The binder covers a loop-rich surface of a thioredoxin disulfide isomerase from Flavobacteriaceae. This surface includes the tryptophan just ahead of the Cys-Ala-Pro-Cys motif, a hydrophobic Leu-Phe-Pro stretch, and several lysines and arginines.

The target sequence is: MCMKPKFLMLLFFLPLGLMAQDWEQDYQKVVQRASQENKLILLVFSGSDWCAPCIKLERTIWQSEEFQNHANANYVLYRADFPRKKANRLPNPILNQNKALAERFNTNGLFPLVILMRADETVLGQTGYKKLDPNAYIDHLNSFLIK

The starting design, a helical minibinder of 93 residues, is: FFDYLKKEFPKANNFKDTKKLIRKIFKFIDNAEDLSYKEHRFLKDMVTKLLKKLKKNADSEEEKELVEEILDLLEEFGGYGNFFEMMEELDEL

Folding the sequences together gives this model.
């Protein structure tokens, strides 16, 4: 019974810890919540296990305390992910929903693509990864509201 | 940059020049704001080919083993999922 510490540390890396934020699992709920709570939609197209700038965006912006506080107050979050590793495969209903979103909003097939929208899905602006600290990235997102 | 890579690939014929070109690709990826799926695929294919050239031009078994570890990292996660680890290993060469 000498291998228990390594197994316990592996359990702490479960995606649930990384997914403790309010990223919605169902896009129809995203639109409904955004309308009911008078919030914006932040729609993110990602390749979570293959896209280096997507991973950088996750590590430096999405997981920051500054972004989490801002997003909790202002956004309903949805990640349209397209993983390649078999172990990371999403259920078919979610994959098909993400494909349909990409056909509507990511016609150039860019990864990452970050889209700020109103609850009625009117696009306010789009961007990618930027080498900015979290508060500067939030200011970048907010610049779409002024125009 | 993509036309630059196509032009420079046949010129990378020794360990030093091949490593230098791989590093330029990693710098480009590190600075990228977004890439299309086709661009991600092209860069992965190019780095794979360059790593194989690098291995062929390695002088020591130690160098060959390090290049194989970078190749394994590139393939294990379907692309650049291990990007930061690959950059670190390349610096060890």
């Amino acid at each position: 019974m000498c291998m228990k510490p390594k197994f316990l540390m592996l359990l702490f890396f479960l995606p649930l810890g990384l997914m403790a934020q309010d990223w919605e699992q169902d896009y129809q709920k995203v639109v409904q919540r955004a309308s009911q709570e008078n919030k914006l939609i932040l729609l993110v197209f990602s390749g979570s296990d293959w896209c280096a700038p997507c991973i950088k965006l996750e590590r430096t912006i999405w997981q920051s305390e500054e972004f989490q506080n801002h997003a909790n107050a202002n956004y309903v979050l949805y990640r349209a992910d397209f993983p390649r590793k078999k172990a990371n495969r999403l259920p078919n209903p979610i994959l098909n929903q993400n494909k349909a979103l990409a056909e509507r909003f990511n016609t150039n097939g860019l990864f990452p693509l970050v889209i700020l929208m109103r609850a009625d899905e009117t696009v306010l602006g789009q961007t990618g990864y930027k080498k900015l600290d979290p508060n500067a990235y939030i200011d970048h997102l907010n610049s779409f509201l002024i125009k | 940059f993509f036309d630059y890579l196509k032009k420079e690939f046949p010129k990378a014929n020794n360990f030093k020049d091949t490593k230098k070109l791989i590093r330029k690709i990693f710098k480009f990826i590190d600075n990228a704001e977004d890439l299309s799926y086709k661009e991600h695929r092209f860069l992965k294919d190019m780095v794979t080919k360059l790593l194989k050239k690098l291995k062929k031009n390695a002088d020591s078994e130690e160098e060959k083993e390090l290049v194989e570890e970078i190749l394994d990292l590139l393939e294990e996660f379907g692309g650049y999922g291990n990007f930061f680890e690959m950059m670190e290993e390349l610096d060890e060469l």

All structures and changes in binding described here come from computation, not from measurement. Each mutant is compared with the working design, the best sequence up to that point. Initially this is the starting design, which cannot be placed reliably on the target.

The first mutant, D30W, exchanges an aspartate in the binder's second helix, whose partners are undefined, for tryptophan. Predicted binding is essentially unchanged. The placement remains uncertain, so no contact can be assigned to the indole, and the replacement is not kept.

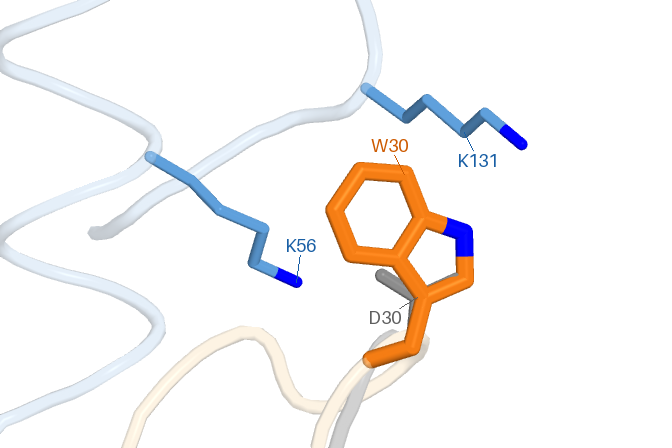
D30W is shown with target Lys56 and Lys131, with the old side chain in gray, the new one in orange and target residues in blue. Dashes in these pictures mark polar contacts in a single prediction; the description keeps to bonds found in a majority of the models.

G79L gives a side chain to a binder loop glycine with no established contacts. The result is a predicted loss. The complex is still unresolved, although the loop may need the backbone freedom of glycine.

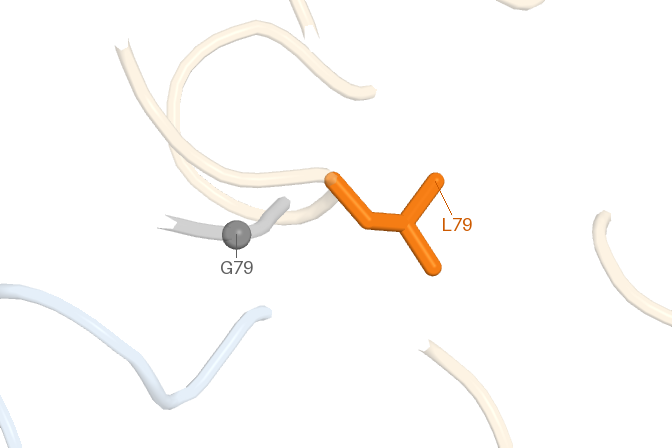
G79L is shown with the old binder laid onto the new pose and no target residue near enough to draw.

In the binder's third helix, H40L substitutes leucine for a histidine whose contacts are likewise unknown. Predicted binding is weaker. Without a dependable model of either complex, the cause remains open.

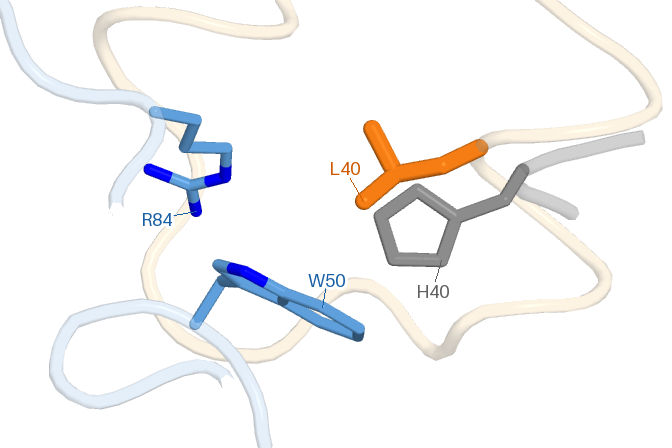
H40L appears with target Trp50 and Arg84, the old binder laid onto the new pose.

E33D shortens a binder loop glutamate, which has no assigned partner, while preserving its charge. This brings a predicted loss. No reliable contacts emerge, but the comparison suggests that charge alone does not define what suits this position.

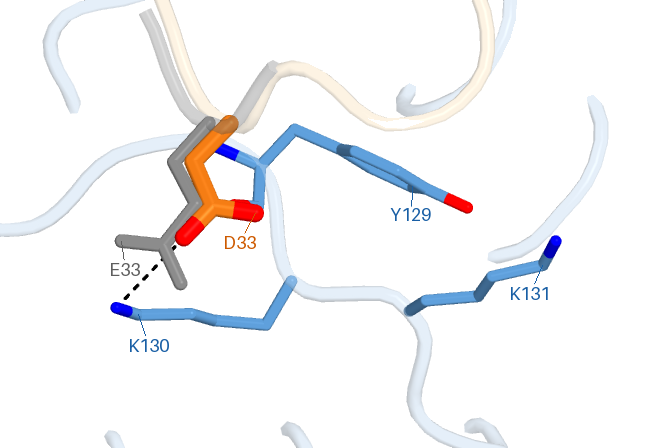
E33D is shown with target Tyr129, Lys130 and Lys131.

E33V instead replaces the same glutamate with a small, branched hydrophobic residue. Predicted binding stays about level, and glutamate is retained. The binder is still not placed with confidence, so contacts cannot explain why valine is tolerated better than aspartate.

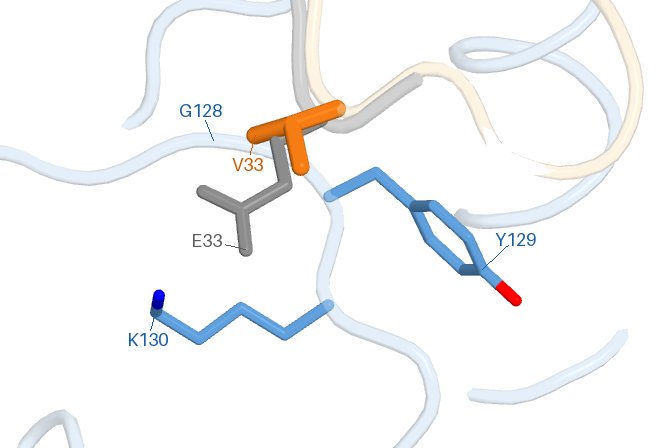
E33V is shown with target Gly128, Tyr129 and Lys130.

R41E reverses the charge of a residue in the binder's third helix, again without defined contacts. Predicted binding is stronger, and this mutant becomes the working design. The binder now adopts a credible position, with its Glu41 just reaching target Arg84. Exchanging repulsion between two arginines for attraction is the likely benefit.

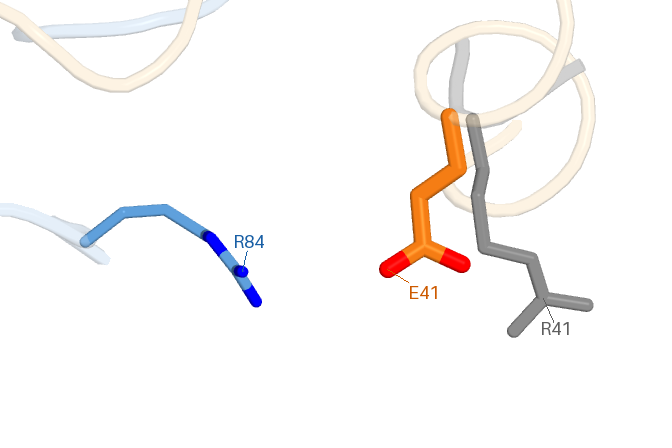
R41E is shown beside target Arg84.

E76F places phenylalanine in the binder's fourth helix, where Glu76 grazes target Lys85. There is no appreciable predicted change, and the replacement is set aside. The ring also only grazes that lysine. Elsewhere, binder Leu35 gains packing against target Pro53 and binder His40 a hydrogen bond to the backbone of target Trp50, while binder Tyr80 loses its backbone bond to that tryptophan and binder Phe83 leaves target Ala52. These shifts may cancel out.

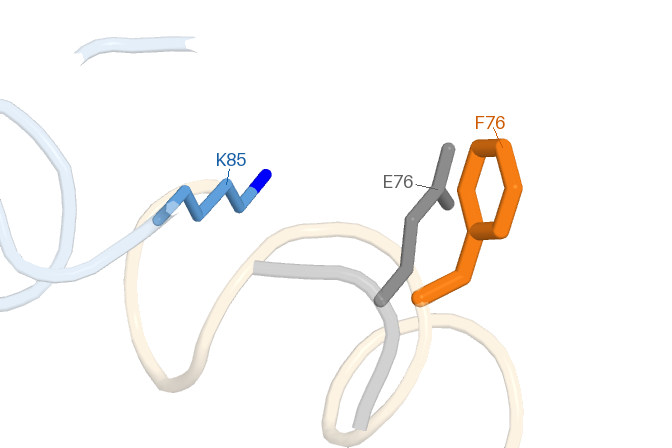
E76F is shown beside target Lys85.

H40L+Y80L alters two binder residues: His40 rests against target Trp50, while Tyr80 shares a backbone hydrogen bond with that tryptophan and lies against target Ala52. The modelled interface deteriorates. The binder loses its defined position, and although H40L was unfavorable alone in the starting design, the share due to Y80L cannot be separated.

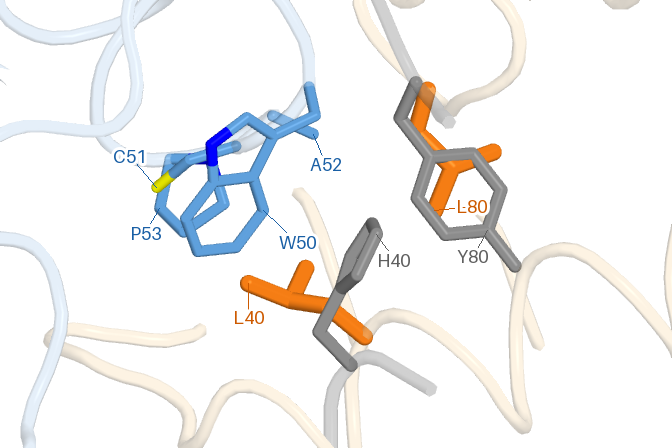
H40L+Y80L is shown with target Trp50, Cys51, Ala52 and Pro53.

H40N exchanges the binder histidine lying against target Trp50 for a smaller polar residue. A predicted loss follows. The docking becomes uncertain, suggesting that an amide's hydrogen-bonding capacity cannot stand in for the imidazole ring.

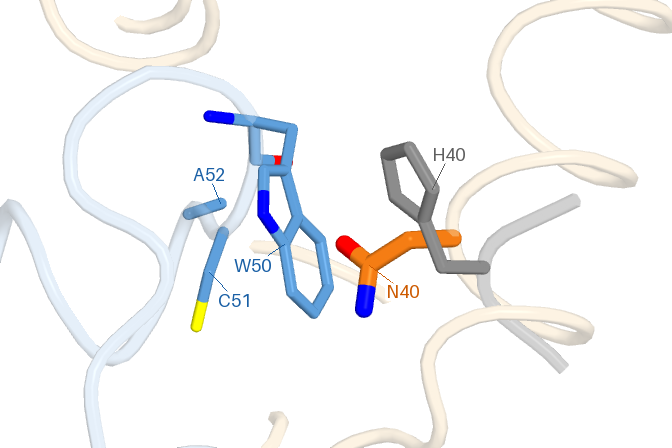
H40N is shown with target Trp50, Cys51 and Ala52.

E33H+F77I changes two separate sites. Binder Glu33 packs against target Tyr129 and Lys130, forming a backbone hydrogen bond with the former and a salt bridge with the latter, while binder Phe77 leans on target Lys85. Predicted binding weakens. No trustworthy arrangement remains, and loss of the salt bridge, of the aromatic packing, or of both could be responsible.

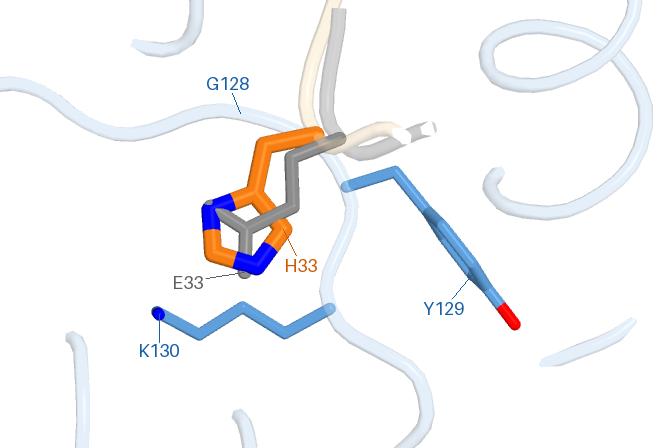
E33H is shown with target Gly128, Tyr129 and Lys130.

H40R introduces a long, positive side chain where binder His40 meets target Trp50. The predicted loss is large, and the complex can no longer be modelled reliably. Leucine, asparagine and arginine all fare worse than histidine, which points to a need for its compact ring. Arginine may additionally be repelled by this basic part of the target.

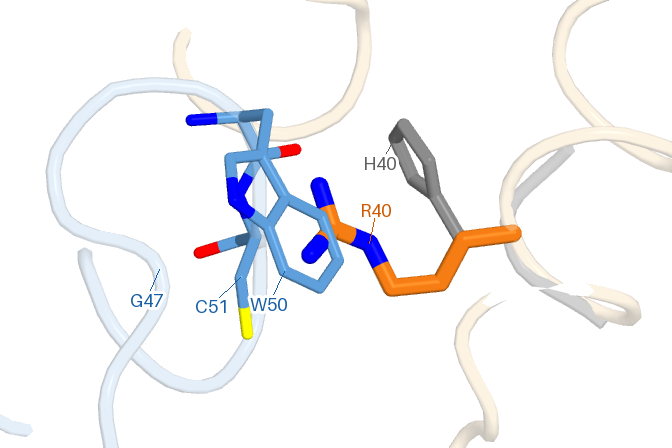
H40R appears with target Gly47, Trp50 and Cys51, the mutant laid onto the earlier design's pose.

E76V returns to the binder glutamate that lightly touches target Lys85. The modelled interface deteriorates. Valine keeps that marginal contact, but binder Phe84 no longer packs against target Arg59. Since phenylalanine is tolerated here, the cause is more plausibly the poor fit of a β-branched residue in a helix than the missing charge.

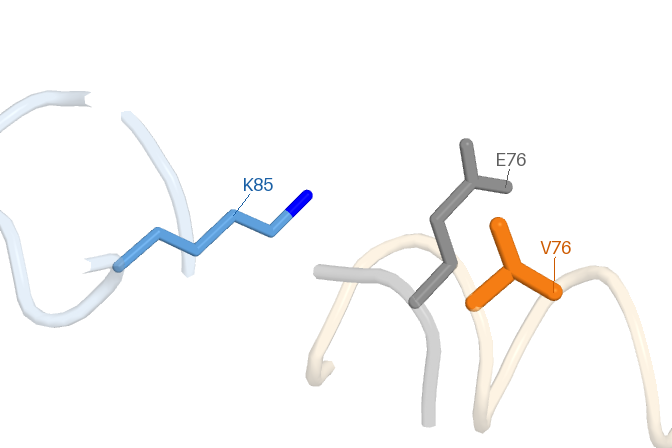
E76V is shown beside target Lys85.

S36V replaces a binder loop serine that skims target Asn108, Gly109 and Leu110. Binding is predicted to be weaker. The binder's placement becomes doubtful, perhaps because a bulkier, nonpolar residue is hard to accommodate where the two loops meet.

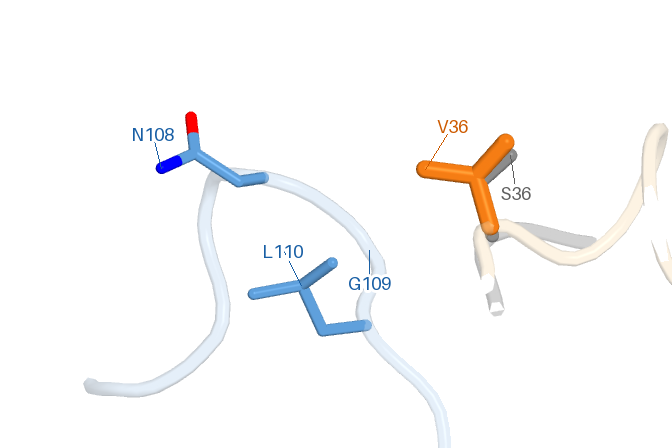
S36V is shown with target Asn108, Gly109 and Leu110.

E33I+E76R removes two binder glutamates, the first engaged with target Tyr129 and Lys130, the second close to target Lys85. Together they give a predicted loss. New contacts cannot be assigned, but a more positive binder should suit these lysines less well. Neither replacement can be blamed individually.

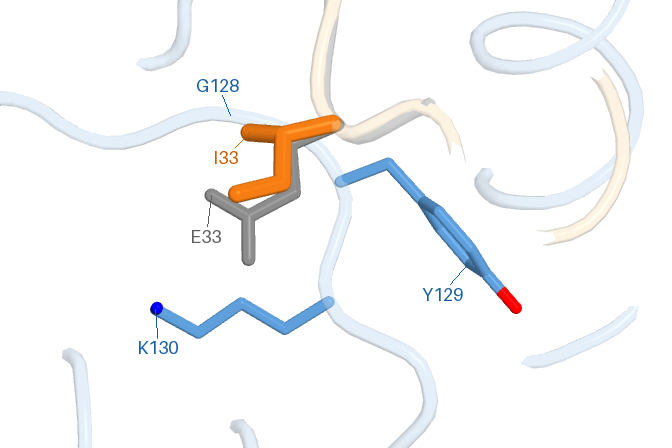
E33I is shown with target Gly128, Tyr129 and Lys130.

D34Q lengthens and neutralizes a binder loop aspartate that sits against target Leu110. The modelled interface improves, and the replacement joins R41E in the working design. Binder Gln34 packs against target Leu110, Pro112 and Gly128 and hydrogen-bonds to the proline's backbone. Its longer reach and its amide, which can donate a hydrogen bond where a carboxylate cannot, probably account for the gain. Binder Glu76 also acquires a salt bridge with target Lys85.

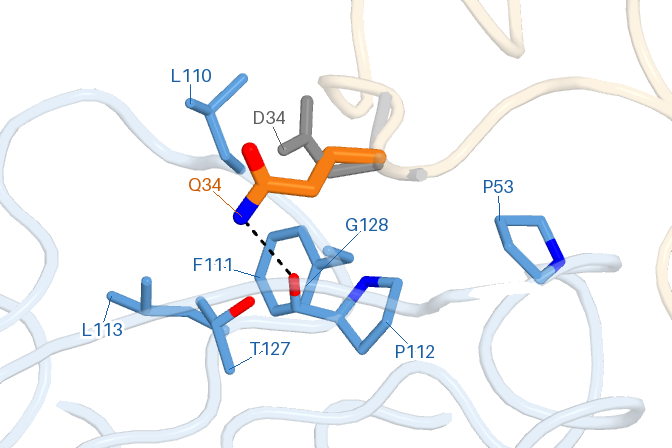
D34Q is shown with target Pro53, Leu110, Phe111, Pro112, Leu113, Thr127 and Gly128.

Y80F removes the hydroxyl from binder Tyr80, which in the current working design only brushes target Ile55. Predicted binding is much stronger, and the replacement is carried forward. Binder Phe80 forms a backbone-to-backbone hydrogen bond with target Trp50. The less polar ring may let the loop seat better, but tyrosine made the same bond in an earlier design, so the contacts do not fully explain the size of the gain.

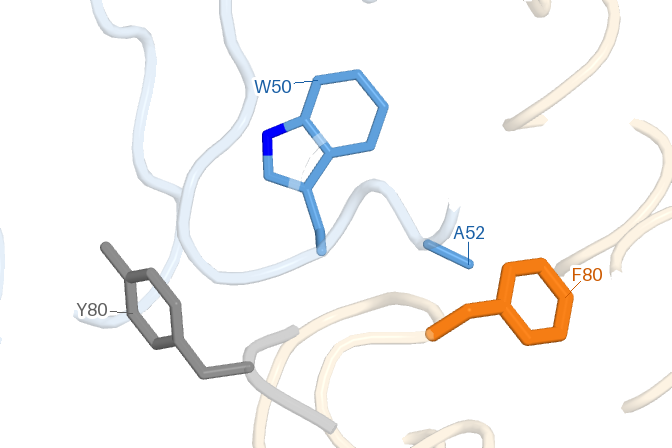
Y80F appears with target Trp50 and Ala52, the old binder laid onto the new pose.

F77S+F84E puts polar residues in place of binder Phe77, which lies against target Asp49 and Lys85, and binder Phe84, which meets target Lys56 from the fifth helix. The pair yields a predicted gain, and both are kept. Binder Ser77 lightly contacts target Asp49, Trp50, Arg84 and Lys85, and binder Glu84 just reaches target Lys56 and Arg59, while the salt bridge of binder Glu76 is lost. Polar side chains may suit these charged surroundings better than aromatic ones, though neither replacement is tested alone.

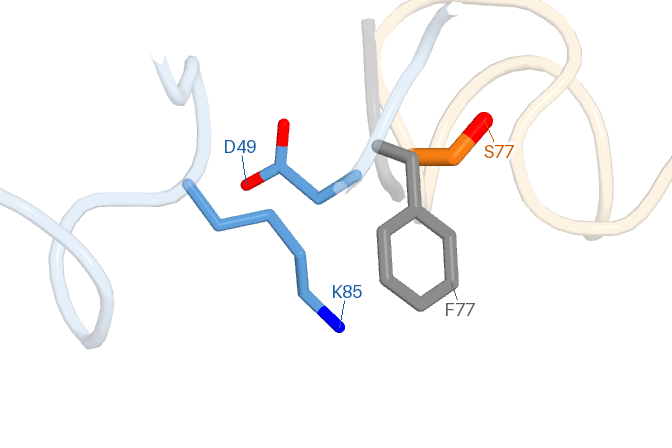
F77S is shown with target Asp49 and Lys85.

The best design overall carries D34Q+R41E+F77S+Y80F+F84E, with a confidently modelled interface and far stronger predicted binding than the start.

Its sequence is: FFDYLKKEFPKANNFKDTKKLIRKIFKFIDNAEQLSYKEHEFLKDMVTKLLKKLKKNADSEEEKELVEEILDLLEESGGFGNFEEMMEELDEL

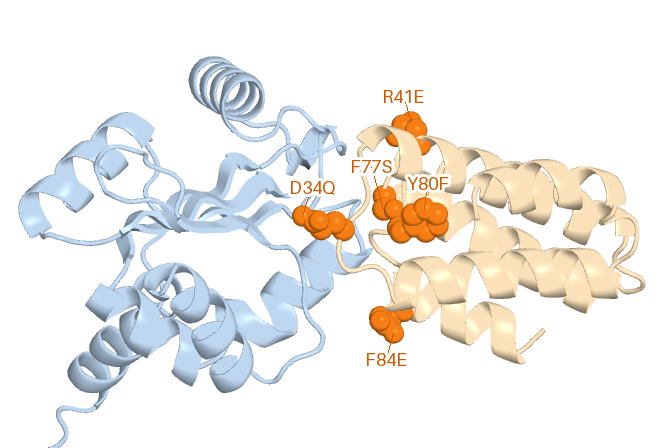
The whole final complex is shown with the target in pale blue, the binder in pale orange and the side chains that differ from the start as orange spheres.

The predictions favor a binder that pairs its backbone with the target's loops. Binder Glu33, Leu35, Tyr37 and Phe80 make backbone hydrogen bonds with target Tyr129, Phe111, Gly109 and Trp50, respectively. Rings supply much of the packing: binder Tyr37 and His40 lie against target Trp50, the tyrosine also meets target Phe111, and binder Phe83 covers target Ala52. Among the binder residues compared, the preferred ones are histidine at 40, phenylalanine at 80, glutamine at 34 to reach the backbone of target Pro112 and Thr127, and small residues at 36 and 79.

Around these contacts, the models favor acidic side chains opposite the target's basic ones. Binder Asp30, Glu33 and Glu41 form salt bridges with target Lys56, Lys130 and Arg84, respectively, and binder Ser77 and Glu84 are favored as a pair over two phenylalanines. On the binder, the predictions argue against arginine at 40 or 41, leucine or asparagine at 40, aspartate at 33, valine at 36 or 76, and leucine at 79.